Designing a minibinder for a Bacillota RNA pseudouridylate synthase

The target, an RNA pseudouridylate synthase from Bacillota: MVFAKTSKAASRLSDQVRRNAMERTYLAVVNEKPKQASSRLVNYLYKNRQKNKVSIVSEHHKEGKKAVLDYSVIASRDGLSLLSVKLQTGRPHQIRVQLAGIGTSIWGDQKYGAQYSKVGQQIALWANSLTISHPVQKTPISVASPLPEAYPWNIW

The starting minibinder: QSPEELKKLLKELMKLAHKYNLREDNEEKFEKYFKEGKKAFKKAGFDVGDEELRKFLKDFVKMNVNV

This is the structural model for those sequences.
């Protein structure tokens, strides 16, 4: 059956996505400047499903999930900073919550950075590059996306 | 499916995810994403059933966009 071959390749791609076997980098524009030019953030995250909101909880929390990312400040200006972010884990709202947790919420994030944000602003978080293994050939495939040309992406 | 065609597919899926602002759950926006994503999959040489494709695209968005 033709679907069996194509479905298997699609299933292998899905497995890579769920296994966190991809290398992923993001760019984020945040409010303020982190105290450190680069750091590894390790937190435990809990998702409140009724509020669709994620919070940082104790490592002893029974339902908390470990979340790890590394960031580096690329540039700072006009009260904003451009960060490069690499994920080791992929928890819901992970980048948004962890960056807010160090006082540098993402620009346009109404949920975790309301004091800096206005309704209608788009969250300034962009998947910069993604690397996967080809589902058949097993060779690495990397893609990169150009940044949006709108504020706050266009000031750097 | 060549590496180049898979690369174009992944670029298109990310572009579409940003176009429809899939950072929050929204079934209406996801359905628009699915319809365009299906066209991209066929262009890349994948012949995948709708339910399997929906599962893949939901996982893809969850792990790579809704972070």
């Amino acid at each position: 059956m033709v679907f069996a071959k194509t479905s298997k390749a699609a299933s292998r791609l899905s497995d890579q996505v769920r296994r966190n076997a991809m290398e992923r980098t993001y760019l984020a524009v945040v409010n303020e400047k982190p105290k450190q030019a680069s750091s590894r953030l390790v937190n435990y995250l809990y998702k409140n499903r009724q509020k669709n909101k994620v919070s940082i909880v104790s490592e002893h929390h029974k339902e908390g999930k470990k979340a790890v990312l590394d960031y580096s400040v690329i540039a700072s200006r006009d009260g904003l900073s451009l960060l490069s972010v690499k994920l080791q884990t992929g928890r819901p709202h992970q980048i948004r919550v962890q960056l807010a947790g160090i006082g540098t919420s993402i620009w346009g994030d109404q949920k975790y950075g309301a004091q800096y944000s206005k309704v209608g602003q788009q969250i300034a978080l962009w998947a910069n590059s993604l690397t996967i293994s080809h589902p058949v050939q097993k060779t690495p495939i990397s893609v990169a996306s150009p940044l949006p040309e709108a504020y706050p992406w266009n000031i750097w | 499916q060549s590496p180049e065609e898979l690369k174009k597919l992944l670029k298109e899926l990310m572009k579409l995810a940003h176009k429809y602002n899939l950072r929050e759950d929204n079934e209406e926006k996801f359905e628009k994403y699915f319809k365009e994503g299906k066209k991209a999959f066929k262009k890349a040489g994948f012949d995948v059933g709708d339910e399997e494709l929906r599962k893949f695209l939901k996982d893809f968005v969850k792990m790579n966009v809704n972070v």

Every structure and binding effect here was predicted by computation, not measured in a laboratory.

1. By the model's reckoning, the K7->V + E24->L variant was a weaker binder than the starting design, which we kept. In the binder's first helix, K7 had lain against target I141 and V143, while loop residue E24 had hydrogen-bonded to target N52 and formed a salt bridge with R96. Leucine can make neither polar bond, and valine has less reach than lysine. But the variant could not be placed reliably on the target, so we cannot say which replacement mattered.

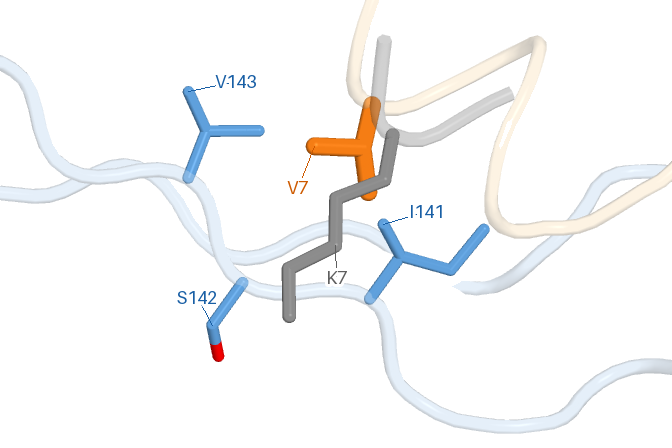
K7->V near target I141, S142 and V143, with the old side chain gray, the new one orange and target residues blue. Here and below, any dashes link polar atoms that lie close in one sampled model; the discussion ignores those that don't recur across predictions.

2. Adding R23->F + V65->F was predicted to make binding much tighter, and we carried both forward. Binder loop residue R23 had touched target I123 and hydrogen-bonded to the L125 backbone. The phenylalanine nestled against target Y26, I123, L125, W126 and A127, while its backbone bonded to R96. In the binder's third helix, F65 reached target A127, where valine had made no lasting contact. This largely nonpolar patch probably suited the rings, although the paired change could not apportion the credit.

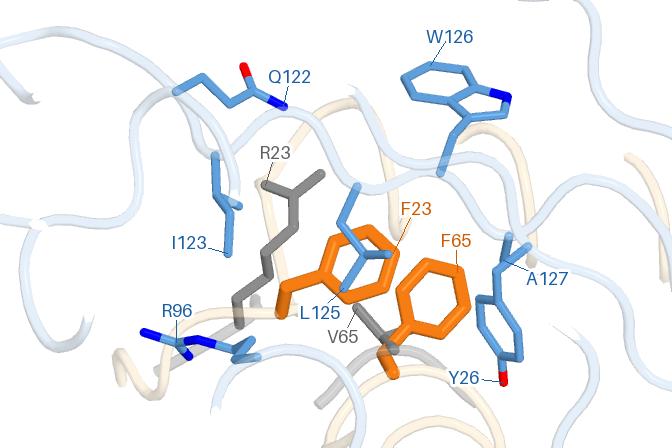
R23->F + V65->F with target Y26, R96, I123, L125, W126 and A127.

3. With A17->G, predicted affinity increased, and this became the best design so far. Neither residue at this first-helix position had a steady contact with the target. Elsewhere, binder F60 exchanged target V17 for M22, binder M63 exchanged R18 for N20, and binder P3 met I141. Glycine usually destabilizes a helix, and these small shifts did not clearly explain the gain.

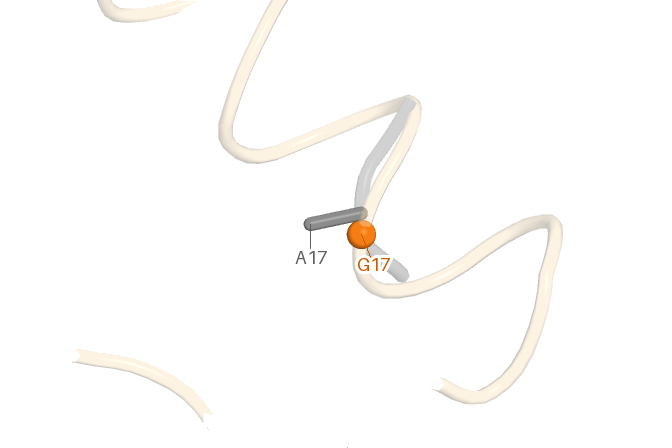
A17->G, with no target residue close enough to be drawn.

4. When G49->S was made, modelled binding was essentially untouched, so we kept the glycine. This binder loop position had no persistent partner on the target before or after, which may be why a small polar side chain was tolerated. Binder P3 lost its contact with target I141 at no evident cost.

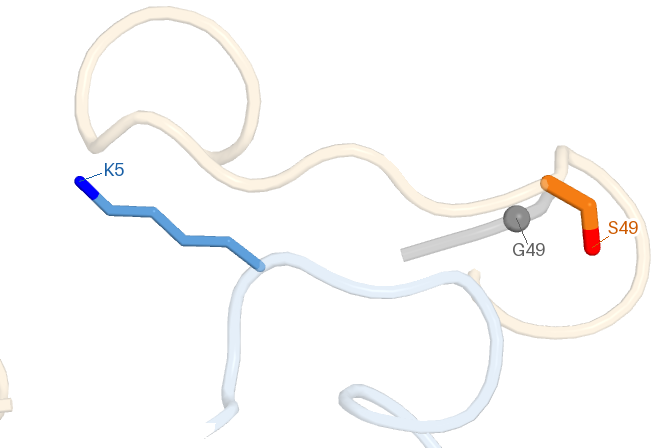
G49->S near target K5.

5. Once the binder took on E5->R + H18->N, its predicted engagement with the target was enhanced, and both first-helix replacements stayed. Position 5 made no steady target contact with either charge. Binder N18 preserved the histidine's packing on target W126 and A127 and its hydrogen bond to the A127 backbone, and added a bond to S145. Binder M14 also gained target S129 and V143, and binder N21 bonded to the I123 backbone. The compact amide plausibly fitted these polar partners well, though a contribution from R5 could not be excluded.

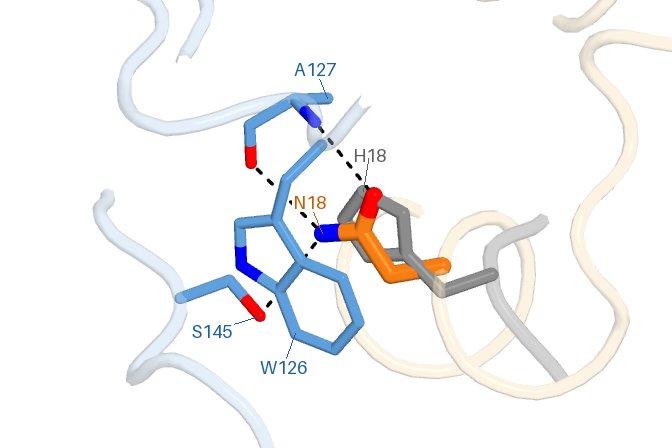
H18->N with target W126, A127 and S145.

6. The next change was E52->G + N66->K, and the computed hold on the target was neither tighter nor looser. We kept neither. In the binder's third helix, E52 had rested on target S7, whereas glycine only grazed S7 and A10. Near the binder's tail, N66 had brushed target R91, P92 and H93, and lysine formed a backbone-to-backbone hydrogen bond with H93. Such a bond needs no particular side chain, so perhaps neither side chain mattered much, or a loss and a gain cancelled.

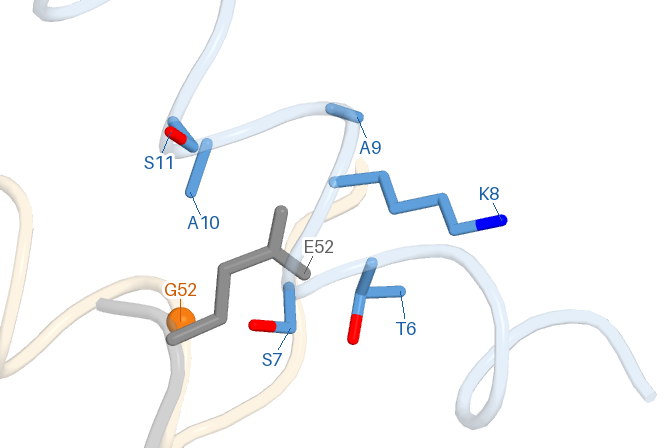
E52->G beside target T6, S7, A10 and S11.

7. By the model's reckoning, the K11->Y + F56->L variant bound about as well as the best design so far, and we set it aside. Binder Y11 lay on target V143 just as the lysine had. In the third helix, L56 retained the phenylalanine's contacts with target A10 and S14 but lost L13, as did binder F46. That target helix apparently tolerated a smaller nonpolar partner, at least in this pairing.

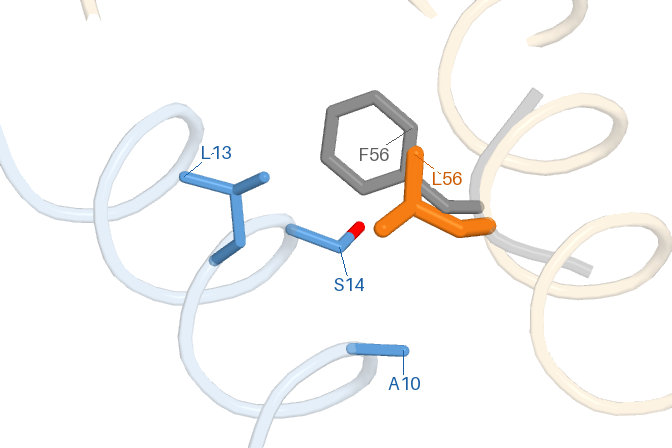
F56->L with target A10, L13 and S14.

8. Introducing F23->K was predicted to make binding weaker, so the phenylalanine stayed. The lysine preserved the backbone bond to target R96, touched I123 and L125, and bonded to the L125 backbone as the original arginine had. But it gave up target Y26, W126 and A127. Even new hydrogen bonds from binder E24 to target N52 and binder N66 to target H93 did not compensate. This single replacement suggested that the pocket preferred a broad nonpolar ring to a flexible, positively charged chain.

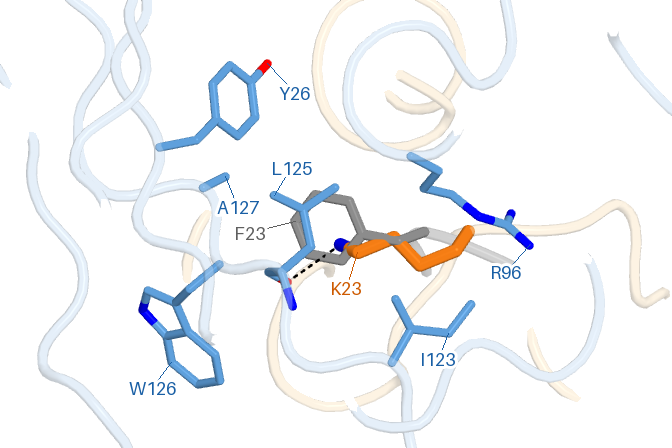
F23->K with target Y26, R96, I123, L125, W126 and A127.

9. With M14->L + K15->H, expected affinity increased, giving us a new best design so far. Both positions sat in the binder's first helix. L14 kept the methionine's contacts with target A127 and S129 but let go of V143. Binder K15 had only skimmed target S145, whereas histidine hydrogen-bonded to it and leaned on P146. A ring that can both bond and pack seemed well matched to a serine beside a proline, but the leucine may also have contributed.

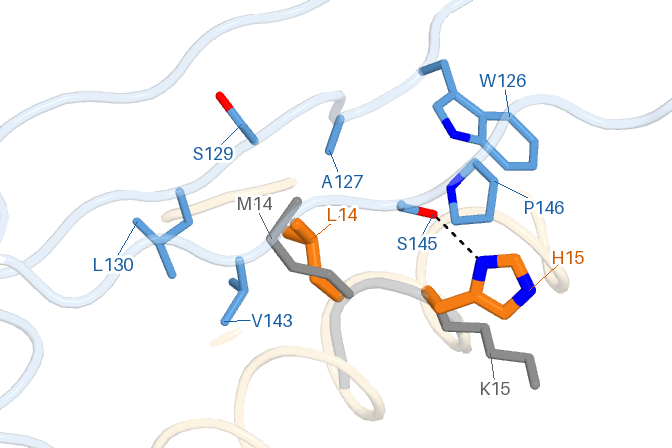
M14->L + K15->H with target A127, S129, V143, S145 and P146.

10. When E52->V + N64->I was made in the third helix, predicted binding was much the same, and we retained neither. Binder E52 had by now been touching target S7 and A10 and bonding to the S11 backbone, and valine lost all of that. Binder I64 kept the asparagine's backbone bond to target Y26 and added packing against M22, R24 and L130. New nonpolar contact may have offset the loss, or both changes may have mattered little.

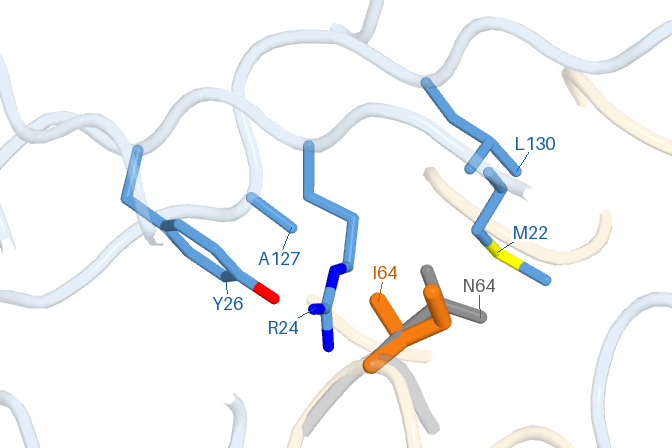
N64->I with target M22, R24, Y26 and L130.

11. Once the binder took on N18->L + F41->I, its modelled engagement was severely impaired, and we discarded the pair. L18 still touched target W126 but lost the packing on A127 and the hydrogen bonds to the A127 backbone and S145. Nearby, binder H15 came away from target S145 and P146. In the second helix, binder F41 had only grazed target L13, and isoleucine made no steady contact. Leucine's side chain cannot hydrogen-bond, which made position 18 the likelier cause, although the other replacement might have disturbed the binder's fold.

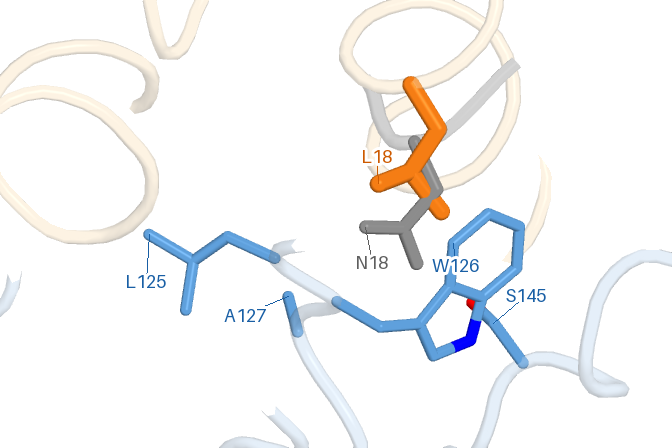
N18->L with target W126, A127 and S145.

12. The change K11->I left the predicted hold on the target neither tighter nor looser, so lysine remained. Isoleucine rested on target V143, as lysine and tyrosine had before it. All three offer a hydrocarbon surface, which was probably all this first-helix position needed.

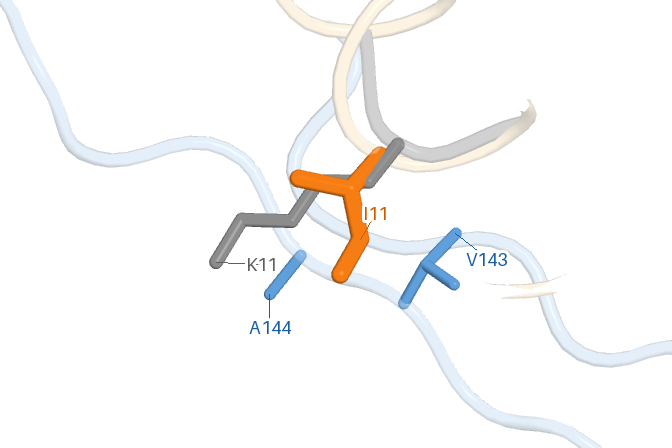
K11->I with target V143 and A144.

13. By the model's reckoning, the E24->D + N64->V variant was about as good a binder as the best design so far, which stood. Binder E24 had touched target I123 and formed a salt bridge with R96, but it also sat near the like-charged D109. The shorter aspartate kept only I123, shedding attraction and repulsion together, perhaps an even trade. Binder V64 maintained the backbone bond to target Y26 and picked up M22. As with isoleucine, extra packing there came with no net gain.

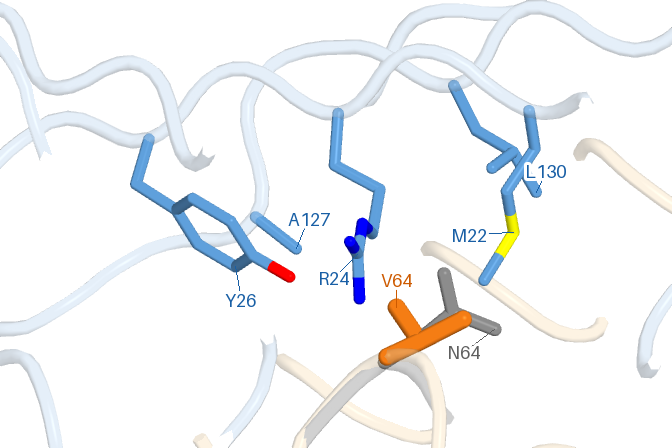
N64->V with target M22, R24, Y26 and L130.

14. Adding D47->N + D59->N made no real difference to predicted binding, and we carried neither forward. Binder loop residue D47 had scarcely reached target T6, while asparagine packed against it and bonded to it through the backbone. In the third helix, N59 hydrogen-bonded to target S14 just as aspartate had. An amide can serve that role too, so neither negative charge appeared essential.

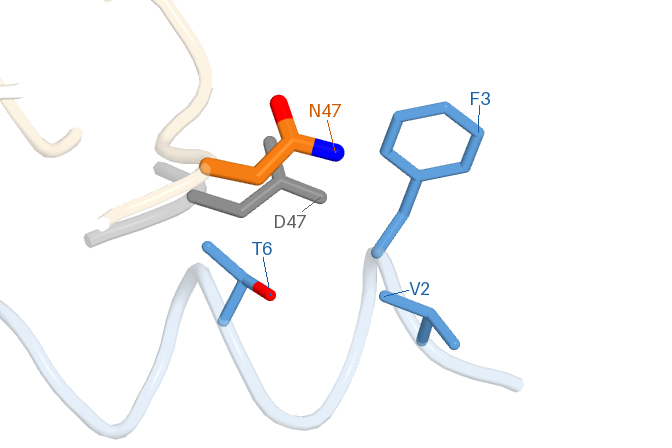
D47->N near target V2, F3 and T6.

15. With P3->A + L6->I, computed affinity stayed put, as did the best design so far. At the start of the binder's first helix, proline had rested on target H134, which alanine only brushed. Binder L6 had made glancing contacts with target L13, I132, P135 and I141, and isoleucine settled on L13. Binder L10 lost target I132, and binder D59 lost its bond to target S14. These contacts seemed able to rearrange at little net cost.

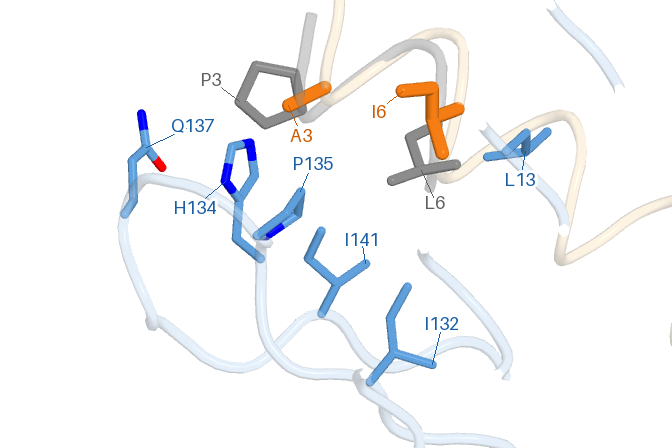
P3->A + L6->I with target L13, I132, H134, P135 and I141.

16. When Q1->L + L6->V was made, predicted binding was again about the same, and we kept neither. The binder's first residue went from grazing target H134 to having no steady partner. Binder V6, like isoleucine, settled on target L13, and the bond from binder D59 to target S14 again disappeared. This end of the binder apparently accepted several side chains without favoring any.

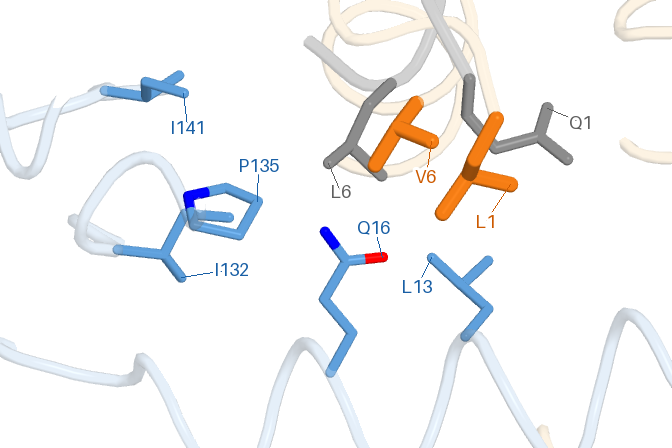
Q1->L + L6->V with target L13, Q16, I132, P135 and I141.

The best design overall was variant 9, carrying E5->R + M14->L + K15->H + A17->G + H18->N + R23->F + V65->F. It had a confidently modelled interface and was predicted to bind far better than the starting design.

Its sequence was: QSPERLKKLLKELLHLGNKYNLFEDNEEKFEKYFKEGKKAFKKAGFDVGDEELRKFLKDFVKMNFNV

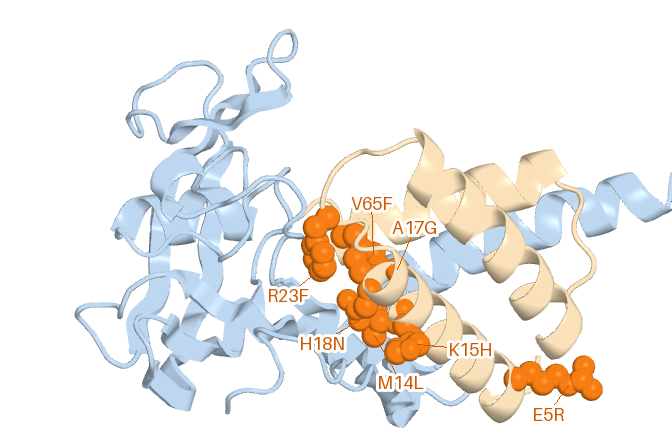
The whole final complex, with the target pale blue, the binder pale orange and the side chains that differ from the start as orange spheres.

So what does this target want? The predictions favor an aromatic ring at binder position 23, against target Y26, L125, W126 and A127. Beside it, they favor a compact polar side chain at binder position 18, bonding to target S145 and the A127 backbone. Binder F65 on target A127, L14 on A127 and S129, and H15 on S145 and P146 completed this region, though each arrived in a pair, as did N18. Glycine at binder position 17 was also favored, for no clear reason.

Around that center, binder K7, L10 and K11 laid hydrocarbon on target I132, I141 and V143, and binder F56 and F60 covered target L13 and L130. Binder M63, N64 and V67 supplied backbone bonds to target R24, Y26, Q94 and I95. The replacements tried at binder positions 1, 3, 6, 11, 47, 49, 52, 56, 59, 64 and 66, mostly in pairs, changed little, so added contact alone did not ensure a predicted gain. The predictions argue against a long, positively charged side chain at binder position 23 and, less directly, a purely nonpolar one at 18. They also advise against shortening binder K7 to valine while replacing the acid at 24 with leucine.